Redesigning a four-stranded minibinder, one variant at a time

The target was a secretion system C-terminal sorting domain-containing protein from Cyclobacterium amurskyense, possibly just one domain of it.

Target sequence: MDYYVIETSAGNLINWQTATEKDNNKYNVWRSFNPTKAFTKIVEIYSKGSGLNPTNYSFFDSLSYHQKLVYYRVVQVDFDGETVSTSVIRLKRKMSKVDAFTVFPKPQRAGEITFLLHPAREKKQVFFDLKNNAGNTLFTEEGPLQDIAEVISLKLALIPAGMYFIYLHSTGVAKVIKWIKD

Starting binder, the first baseline: QKLYDDYPVRYKLLRLPDSQGRLVDMMIIIYENPDNDETLYEAYIRINGEWKKVSTVRYIVKN

Here is the predicted structure of the unmutated complex.
Amino acid sequence: MDYYVIETSAGNLINWQTATEKDNNKYNVWRSFNPTKAFTKIVEIYSKGSGLNPTNYSFFDSLSYHQKLVYYRVVQVDFDGETVSTSVIRLKRKMSKVDAFTVFPKPQRAGEITFLLHPAREKKQVFFDLKNNAGNTLFTEEGPLQDIAEVISLKLALIPAGMYFIYLHSTGVAKVIKWIKD
Amino acid sequence: QKLYDDYPVRYKLLRLPDSQGRLVDMMIIIYENPDNDETLYEAYIRINGEWKKVSTVRYIVKN
């Protein structure tokens, strides 16, 4: 089970990917603010039953930027009750309210992008630049994310399979993210 | 495919040029979930008379 956590100032996005889902019943996400105890189950997500294809799961754990340390694990529960757990991820949060803008492609999840932002960024200008592996710009979009997300989705649908880099700029944020299309 | 729960779904049909300049029939389906301030954009292209999903963009606003 491939698994990672993306920090934002509004909380953390927990992502996991399964290779196959024949015997999987559900996934439990556990959280603690202590490294060794006081883990609580914060969500239970039932398996989509995708069979042999990889399946992505995500859960957004809403936390204020004042929560500096948090610990997660994901527990897969099979139909027979057997469990498989991830290691505990320790997240030392560095994000502030002004940095609450995240793009997180799972590098192995083709064709998918999630934009996650704090409400204070809804009207901020965003510059989106998709470059190929050679560094050539394929397209750009500029505007508040809610105004450009649709056209970004359409333009991403029309590019060929390959590896790409997303360059994002907004007030106080500059990010480069690898994105894969299959 | 259950694309929807109790929320309205919008879609658009359009034709856009691909990287080689060829016009492609496209559909975009837009799912809005106001309970969690999430919008999902699924883009499809028509290949051999069939719709194939080729892009997913999710937009989430959280405090």
């Amino acid at each position: 089970m491939d698994y990672y956590v993306i920090e934002t100032s509004a909380g953390n996005l927990i992502n996991w990917q399964t290779a196959t889902e024949k015997d999987n019943n559900k996934y439990n996400v556990w959280r603690s603010f202590n490294p060794t105890k006081a883990f609580t189950k914060i969500v239970e997500i039932y398996s989509k039953g995708s069979g042999l294809n990889p399946t992505n799961y995500s859960f957004f754990d809403s936390l204020s930027y004042h929560q500096k340390l948090v610990y997660y694990r994901v527990v897969q529960v099979d139909f027979d009750g057997e469990t498989v757990s991830t290691s505990v991820i320790r997240l030392k949060r560095k994000m502030s309210k002004v940095d609450a803008f995240t793009v997180f492609p799972k590098p192995q999840r083709a064709g998918e992008i999630t934009f996650l932002l704090h409400p204070a960024r809804e009207k901020k200008q965003v510059f989106f630049d998709l470059k190929n592996n050679a560094g050539n710009t394929l397209f750009t979009e500029e505007g508040p994310l809610q105004d450009i997300a649709e056209v970004i989705s359409l333009k991403l649908a029309l590019i060929p399979a390959g590896m790409y880099f997303i360059y994002l700029h907004s007030t106080g944020v500059a990010k480069v993210i690898k994105w894969i299309k299959d | 495919q259950k694309l929807y729960d109790d929320y309205p779904v919008r879609y658009k049909l359009l034709r856009l040029p691909d990287s080689q300049g060829r016009l492609v029939d496209m559909m975009i389906i837009i799912y809005e979930n106001p309970d969690n301030d999430e919008t999902l954009y699924e883009a499809y292209i028509r290949i051999n008379g069939e719709w194939k999903k080729v892009s997913t963009v999710r937009y989430i606003v959280k405090n």

Every structure here was computed, and so was every verdict on binding; no laboratory affinity measurement supports them, so they should be heard as predictions.

1. The first variant carried K12Y, I28M, V54K and V57W. For binding to the target, this set was predicted to be detrimental, so the baseline stayed. On the binder's first strand, K12 had paired its positive charge with the target's E150; Y12 kept only a hydrogen bond to it. On strand 2, M28 touched E150 and L154 just as I28 had, and on strand 4, K54 still lay against A157. W57, also on strand 4, reached more of the target than V57 had, adding F128, L145, A149 and I152 to F115, but it lost S153. The missing charge pair at position 12 may have contributed, though the wider contacts of W57 make the result hard to explain.

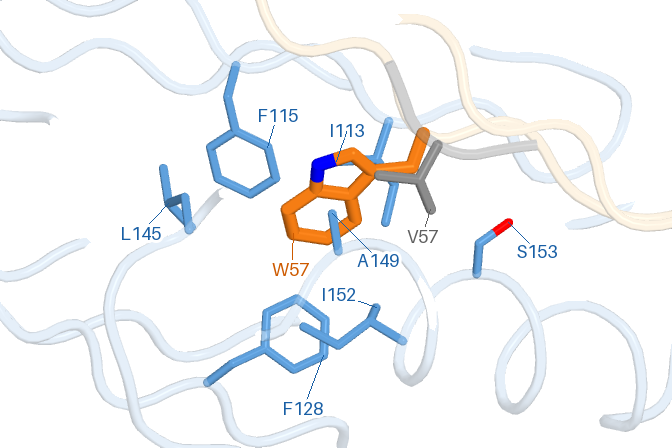
V57W, with the old side chain in gray, the new one in orange and target residues including F115, L145, A149 and I152 in blue. Here and below, any dashes link polar atoms that lie close in one sampled model; the description keeps to bonds found in a majority of the models.

2. Next came L14V, D18Y and S55Q. Under these substitutions, the interface with the target was predicted to become far weaker, and the baseline was kept. L14 and D18 sit on strand 1, where L14 rested on the target's L154 and D18 only came near L158. S55, on strand 4, hydrogen-bonded to S153, both side chain and backbone, and touched L156 and A157. The model could not place the variant reliably, so its new contacts are unknown. One inference is that glutamine, much longer than serine, was hard to fit at position 55.

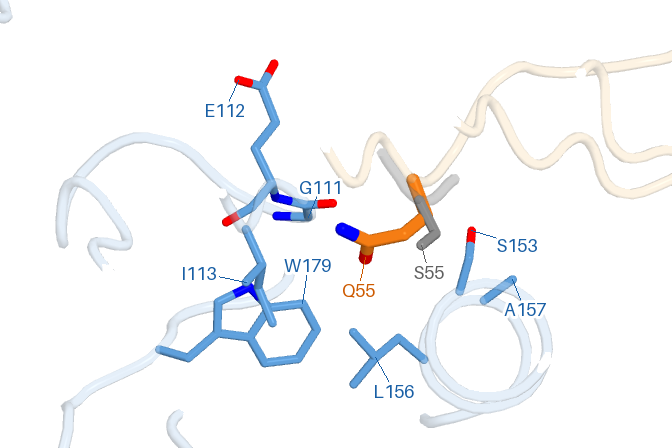
S55Q, with the variant laid onto the earlier design's pose, near target residues S153, L156 and A157.

3. The third variant combined K12R, I28R and Y41M. The combined change was predicted to hurt binding, and the baseline held. R12 lost the pairing with E150, while R28, over on strand 2, gained one and also hydrogen-bonded to that residue's backbone. On strand 3, M41 kept Y41's contacts with A149 and E150 and added S153. Elsewhere, though, L14 came away from L154, V24 came away from L158, and S55 lost a hydrogen bond to S153. The likely inference is that the new charge pair did not make up for the lost greasy contacts.

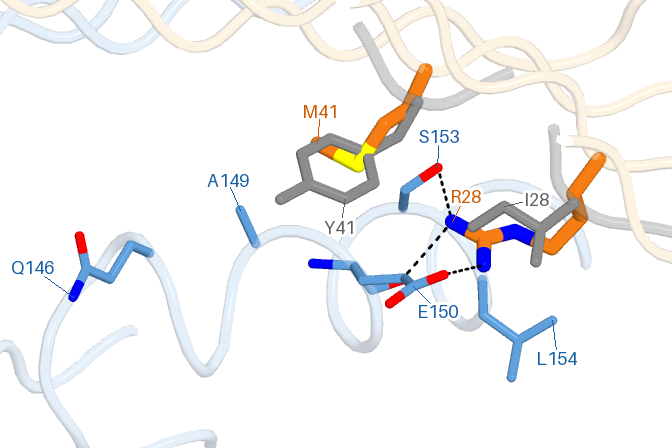
Y41M and I28R beside target residues A149, E150, S153 and L154.

4. Then V24I and R58Q were tried together. For binding to the target, the pair was predicted to be strongly detrimental, and it was not carried forward. V24, on strand 2, had rested on L158. R58, on strand 4, lay against T114 and shared backbone hydrogen bonds with I113 and F115, in the edge-to-edge manner of paired strands. No dependable placement came back for the variant. V24I is a small change, so the loss of arginine's positive charge may have mattered more, but that is only an inference.

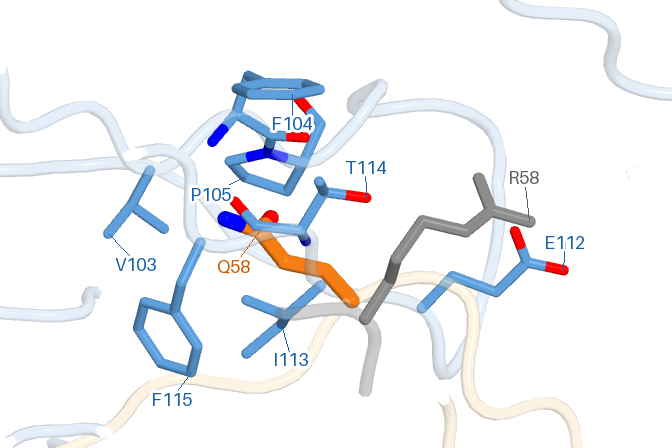
R58Q, with the variant laid onto the earlier design's pose, near target residues E112, I113, T114 and F115.

5. The fifth variant carried A43S and V61I. Under these substitutions, the interface with the target was predicted to become stronger, and the variant became the new baseline. On strand 3, A43 had only come near S153 and A157; S43 hydrogen-bonded to S153 through both its side chain and its backbone. On strand 4, I61 touched the same residues as V61: L117, P119 and E122. I60 lost its contact with T114 along the way. The new hydrogen bonds are the plainest gain, so they may explain the result, but the two substitutions were never separated.

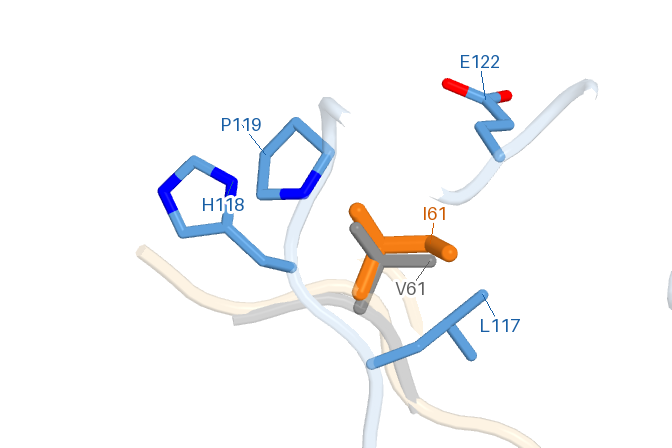
V61I beside target residues L117, H118, P119 and E122.

6. On that new baseline, D18E, R58E, Y59Q and I60V went in together. The combined change was predicted to hurt binding badly, and the baseline stayed. Three of the four sit on strand 4. R58 now also hydrogen-bonded to T114, Y59 rested on L117, Q146 and A149, and I60 lay on L116 while its backbone paired with F115 and L117. The variant had no pose worth trusting. R58E swaps a positive charge for a negative one close to the target's acidic E112, and repulsion there is a fair inference.

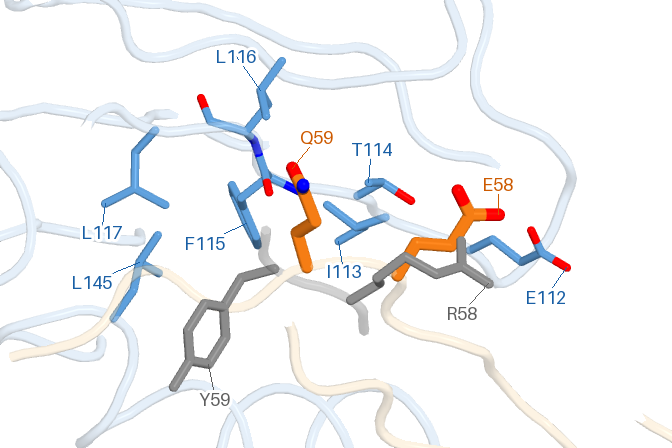
R58E and Y59Q, with the variant laid onto the earlier design's pose, near target residues E112, T114, F115 and L117.

7. M26S and I45K followed. For binding to the target, this pair was predicted to be strongly detrimental, so the baseline did not change. On strand 2, M26 had lain across the target's L154 and L158; S26 kept only a marginal approach to L158. On strand 3, I45 had been just within reach of A157, and K45 brought its positive charge near the target's K181. The binder's K53 also ended up close to R109, another pair of like charges, and R58 lost its hydrogen bond to T114. A short polar side chain in place of a long greasy one, plus the crowding of positive charge, is the probable reason.

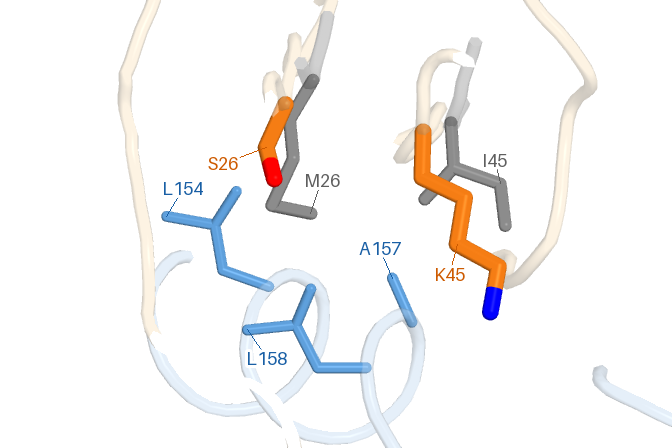
M26S and I45K beside target residues L154, A157 and L158.

8. The eighth variant brought W51Y, V54K and S55A, all on strand 4. Under these substitutions, the interface with the target was predicted to become stronger, and this became the baseline. Position 51 touched nothing on the target before or after. K54 stayed against A157, as V54 had. A55 gave up the hydrogen bonds of S55 to S153 but kept its contacts with L156 and A157. Meanwhile S43 gained a hydrogen bond to the backbone of L154, and I45 settled on L158. Perhaps those gains outweighed what S55 gave up; which substitution brought them is unresolved.

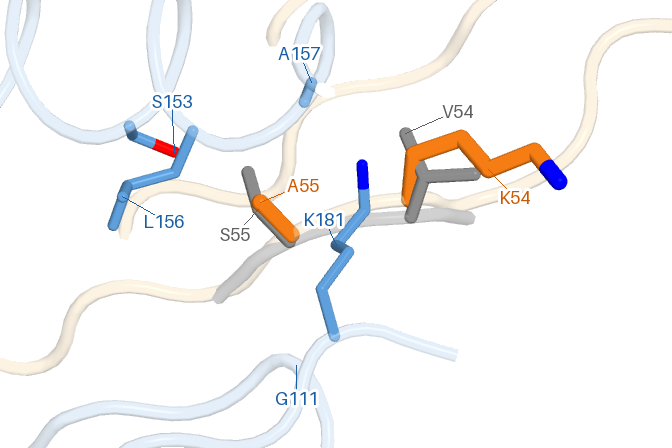
S55A and V54K beside target residues S153, L156, A157 and K181.

9. K54M, V57F, Y59H and N63M were next, again all on strand 4. The combined change was predicted to hurt binding badly, and the baseline was retained. K54 had touched A157, V57 had sat against F115 and S153, Y59 had rested on L117, L145 and Q146, and N63 had met P119. The variant could not be placed with any confidence. Histidine is smaller and more polar than tyrosine, so it may have suited the greasy L117 and L145 poorly, but with four substitutions the blame cannot be assigned.

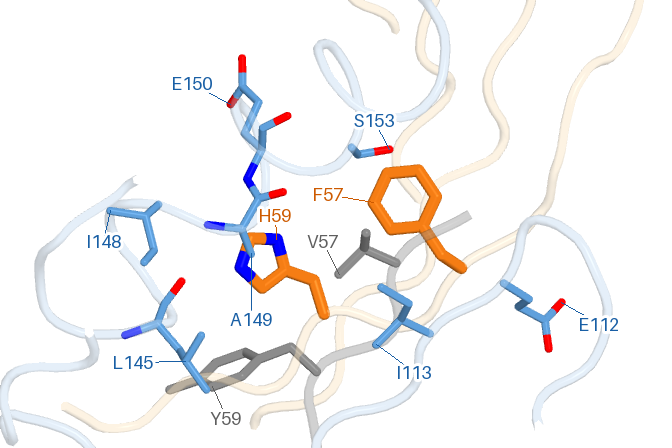
Y59H and V57F, with the variant laid onto the earlier design's pose, near target residues L145, A149, E150 and S153.

10. The tenth variant held K12H, Y41N, S43L and I60Y. For binding to the target, the set was predicted to be strongly detrimental, and the baseline remained. These positions had supplied the charge pair from K12 to E150, the contacts of Y41 with A149 and E150, its backbone hydrogen bond to S153, the hydrogen bonds of S43 to S153 and L154, and the contact of I60 with L116. The model offered no reliable new pose. Leucine cannot hydrogen-bond through its side chain, so S43L probably cost something, alongside whatever the other three did.

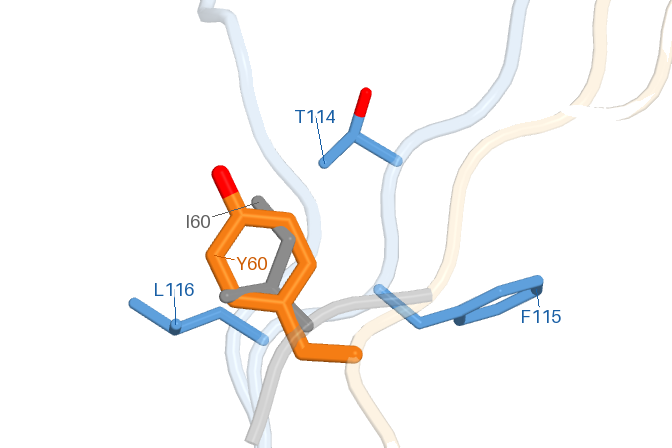
I60Y, with the variant laid onto the earlier design's pose, near target residues T114, F115 and L116.

11. Then came M26Y, T56R, Y59V and I60V. Under these substitutions, the interface with the target was predicted to become far weaker, and the baseline stood. This time the pose was usable. Y26 still touched L154 and L158, V60 kept every contact of I60, and R56 kept the backbone bonds of T56 to G111 and I113 while adding a charge pair with E112. V59, however, only skimmed the surface where Y59 had rested, and L16 on strand 1 lost both L154 and L158. The inference is that these lost greasy contacts cost more than the new charge pair returned.

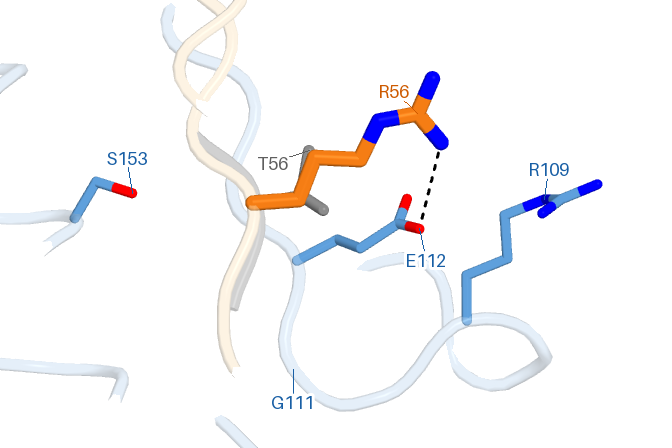
T56R beside target residues R109, G111, E112 and S153.

12. D18L, I28R, K54Q and Y59W were combined next. The combined change was predicted to hurt binding badly, and the baseline was kept. I28 had lain on E150 and L154, K54 on A157, and Y59 on L117, L145 and Q146, while D18 had merely been near L158. No trustworthy pose emerged. Tryptophan is bulkier than tyrosine and may have been too large at position 59, though nothing here isolates it.

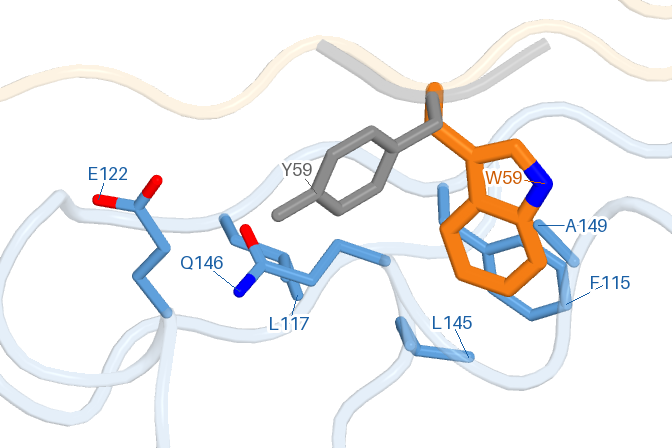
Y59W, with the variant laid onto the earlier design's pose, near target residues F115, L117, L145 and Q146.

13. The thirteenth variant carried D18K and Y41K. For binding to the target, the pair was predicted to be detrimental, and the baseline stayed. K18 made fuller contact with L158 than D18 had. K41 kept the contacts of Y41 with A149 and E150, along with the backbone hydrogen bond to S153, and gained a charge pair with E150. Against that, V24 lost L158, and Y59 traded L117 for A149. On paper this looks like a fair exchange, so the contacts do not fully explain the result; the loss of the aromatic ring at position 41 is one possible reason.

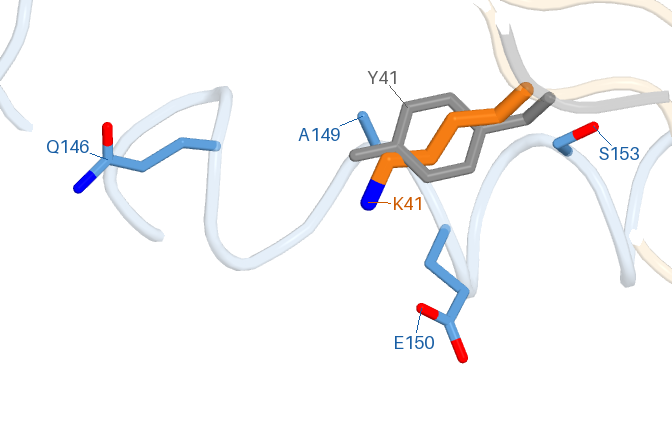
Y41K beside target residues Q146, A149, E150 and S153.

14. M26E, A55F and I60W came together after that. Under these substitutions, the interface with the target was predicted to become far weaker, and the baseline did not move. M26 had covered L154 and L158, A55 had fitted against L156 and A157, and I60 had rested on L116. The variant's pose was too uncertain to read. M26E sets a negative charge against two leucines, a poor match that probably contributed.

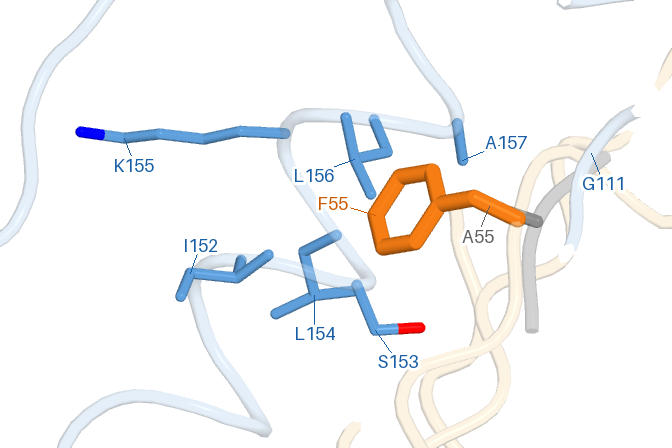
A55F, with the variant laid onto the earlier design's pose, near target residues S153, L154, L156 and A157.

15. A55D and I61N made up the next variant. The pair was predicted to hurt binding badly, and the baseline was retained. A55 had touched L156 and A157, and I61 had touched L117, P119 and E122. Again there was no dependable pose. Both substitutions put polar groups, one of them charged, where greasy side chains had met mostly greasy neighbors, and that mismatch is the likely reason.

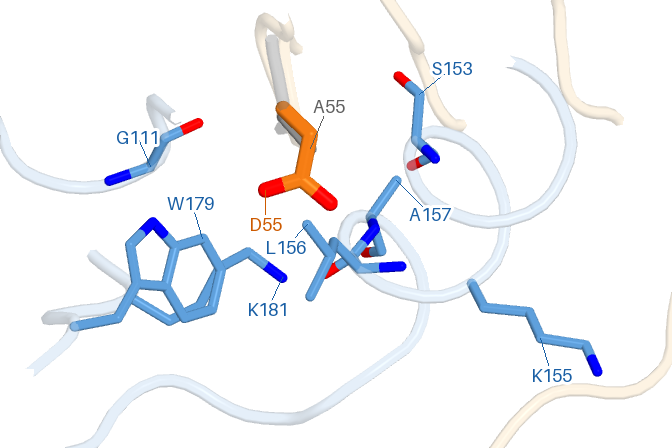
A55D, with the variant laid onto the earlier design's pose, near target residues S153, L156, A157 and K181.

16. M26W, T56H and Y59F were then tried. For binding to the target, this set was predicted to be strongly detrimental, so the baseline held. M26 had lain on L154 and L158, T56 had touched E112 and paired through its backbone with G111 and I113, and Y59 had rested on L117, L145 and Q146. With no reliable pose, the contacts cannot say which substitution did the damage. Y59F removes only a hydroxyl group, while the other two change shape far more.

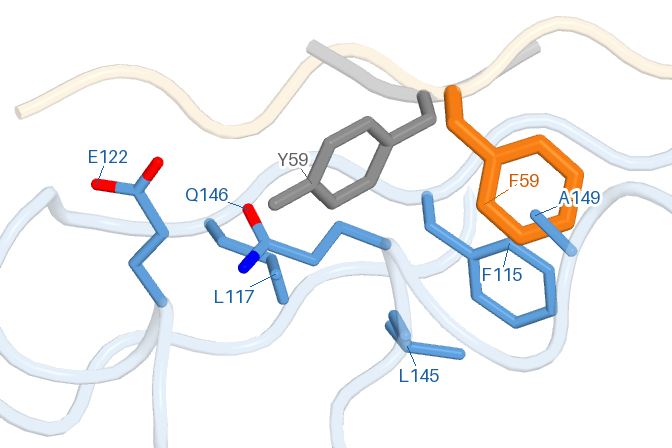
Y59F, with the variant laid onto the earlier design's pose, near target residues F115, L117, L145 and Q146.

17. The seventeenth variant carried L3Y, N36K, Y41F and K62I. Under these substitutions, the interface with the target was predicted to become stronger, and the variant became the baseline. Positions 3 and 36, both in loops, had no steady contact with the target before or after. F41 kept everything Y41 had made, including the backbone hydrogen bond to S153. I62, on strand 4, rested on both L116 and L117, where K62 had reached only L116, and its backbone bond to L117 remained. Y59 exchanged L117 for A149, and N63 let go of P119. A greasy side chain against two leucines is the likeliest gain, though it was not tested alone.

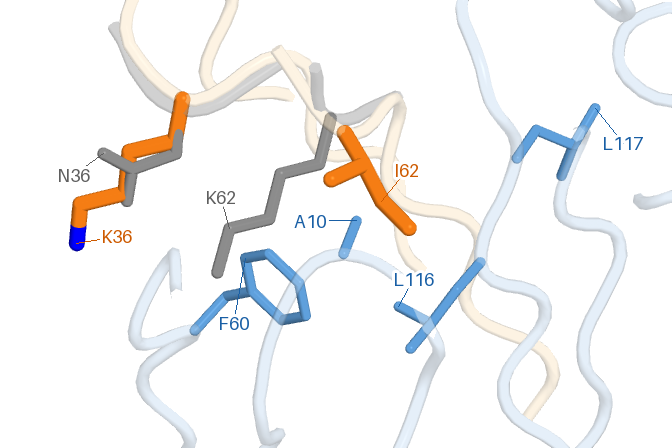
K62I and N36K, with the old binder laid onto the new pose, near target residues A10, F60, L116 and L117.

That variant was the overall best, and it was predicted to bind far better than the starting design.

Final design: QKYYDDYPVRYKLLRLPDSQGRLVDMMIIIYENPDKDETLFESYIRINGEYKKKATVRYIIIN

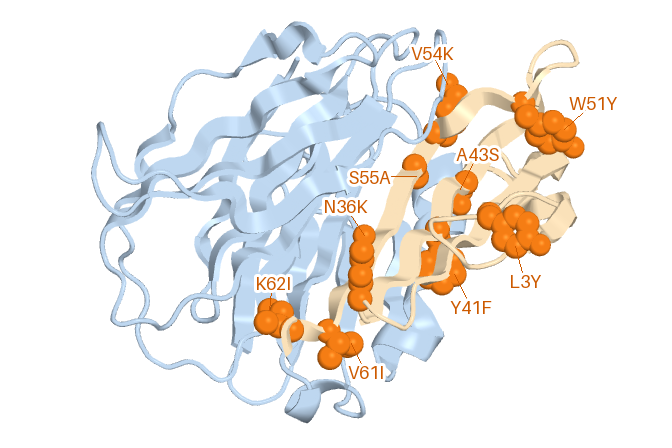
The whole final complex, with the target in pale blue, the binder in pale orange and the side chains that differ from the start as orange spheres.

What, then, does this target want from a binder? The predictions favor a fourth strand running alongside the target's strand from G111 to L117, with the backbones of positions 56, 58, 60 and 62 hydrogen-bonded to it. Along that strand, they favor isoleucine at 61 and 62, facing L117 and its neighbors, and a small alanine at 55, against L156 and A157. Arginine at 58 and tyrosine at 59 are best left alone: every variant that changed either was predicted to be worse, though always in company with other substitutions.

The second surface is the target's helix from L145 to L158. There the predictions favor greasy side chains at 14, 16, 24, 26 and 28, with methionine at 26 the safest choice, since serine, tyrosine, glutamate and tryptophan all appeared in variants predicted to be far worse. They also favor lysine at 12, paired with E150, an aromatic ring at 41, and serine at 43, hydrogen-bonded to S153 and L154.

What to avoid, as far as these predictions go, is polar or charged side chains at the greasy positions, and bulk at 55. A new charge pair was no guarantee either: the variants that gained one at 28, 41 or 56 were still predicted to be worse. Since substitutions were always tried in groups, each of these lessons is a well-supported guess, and testing them one at a time would be the natural next step.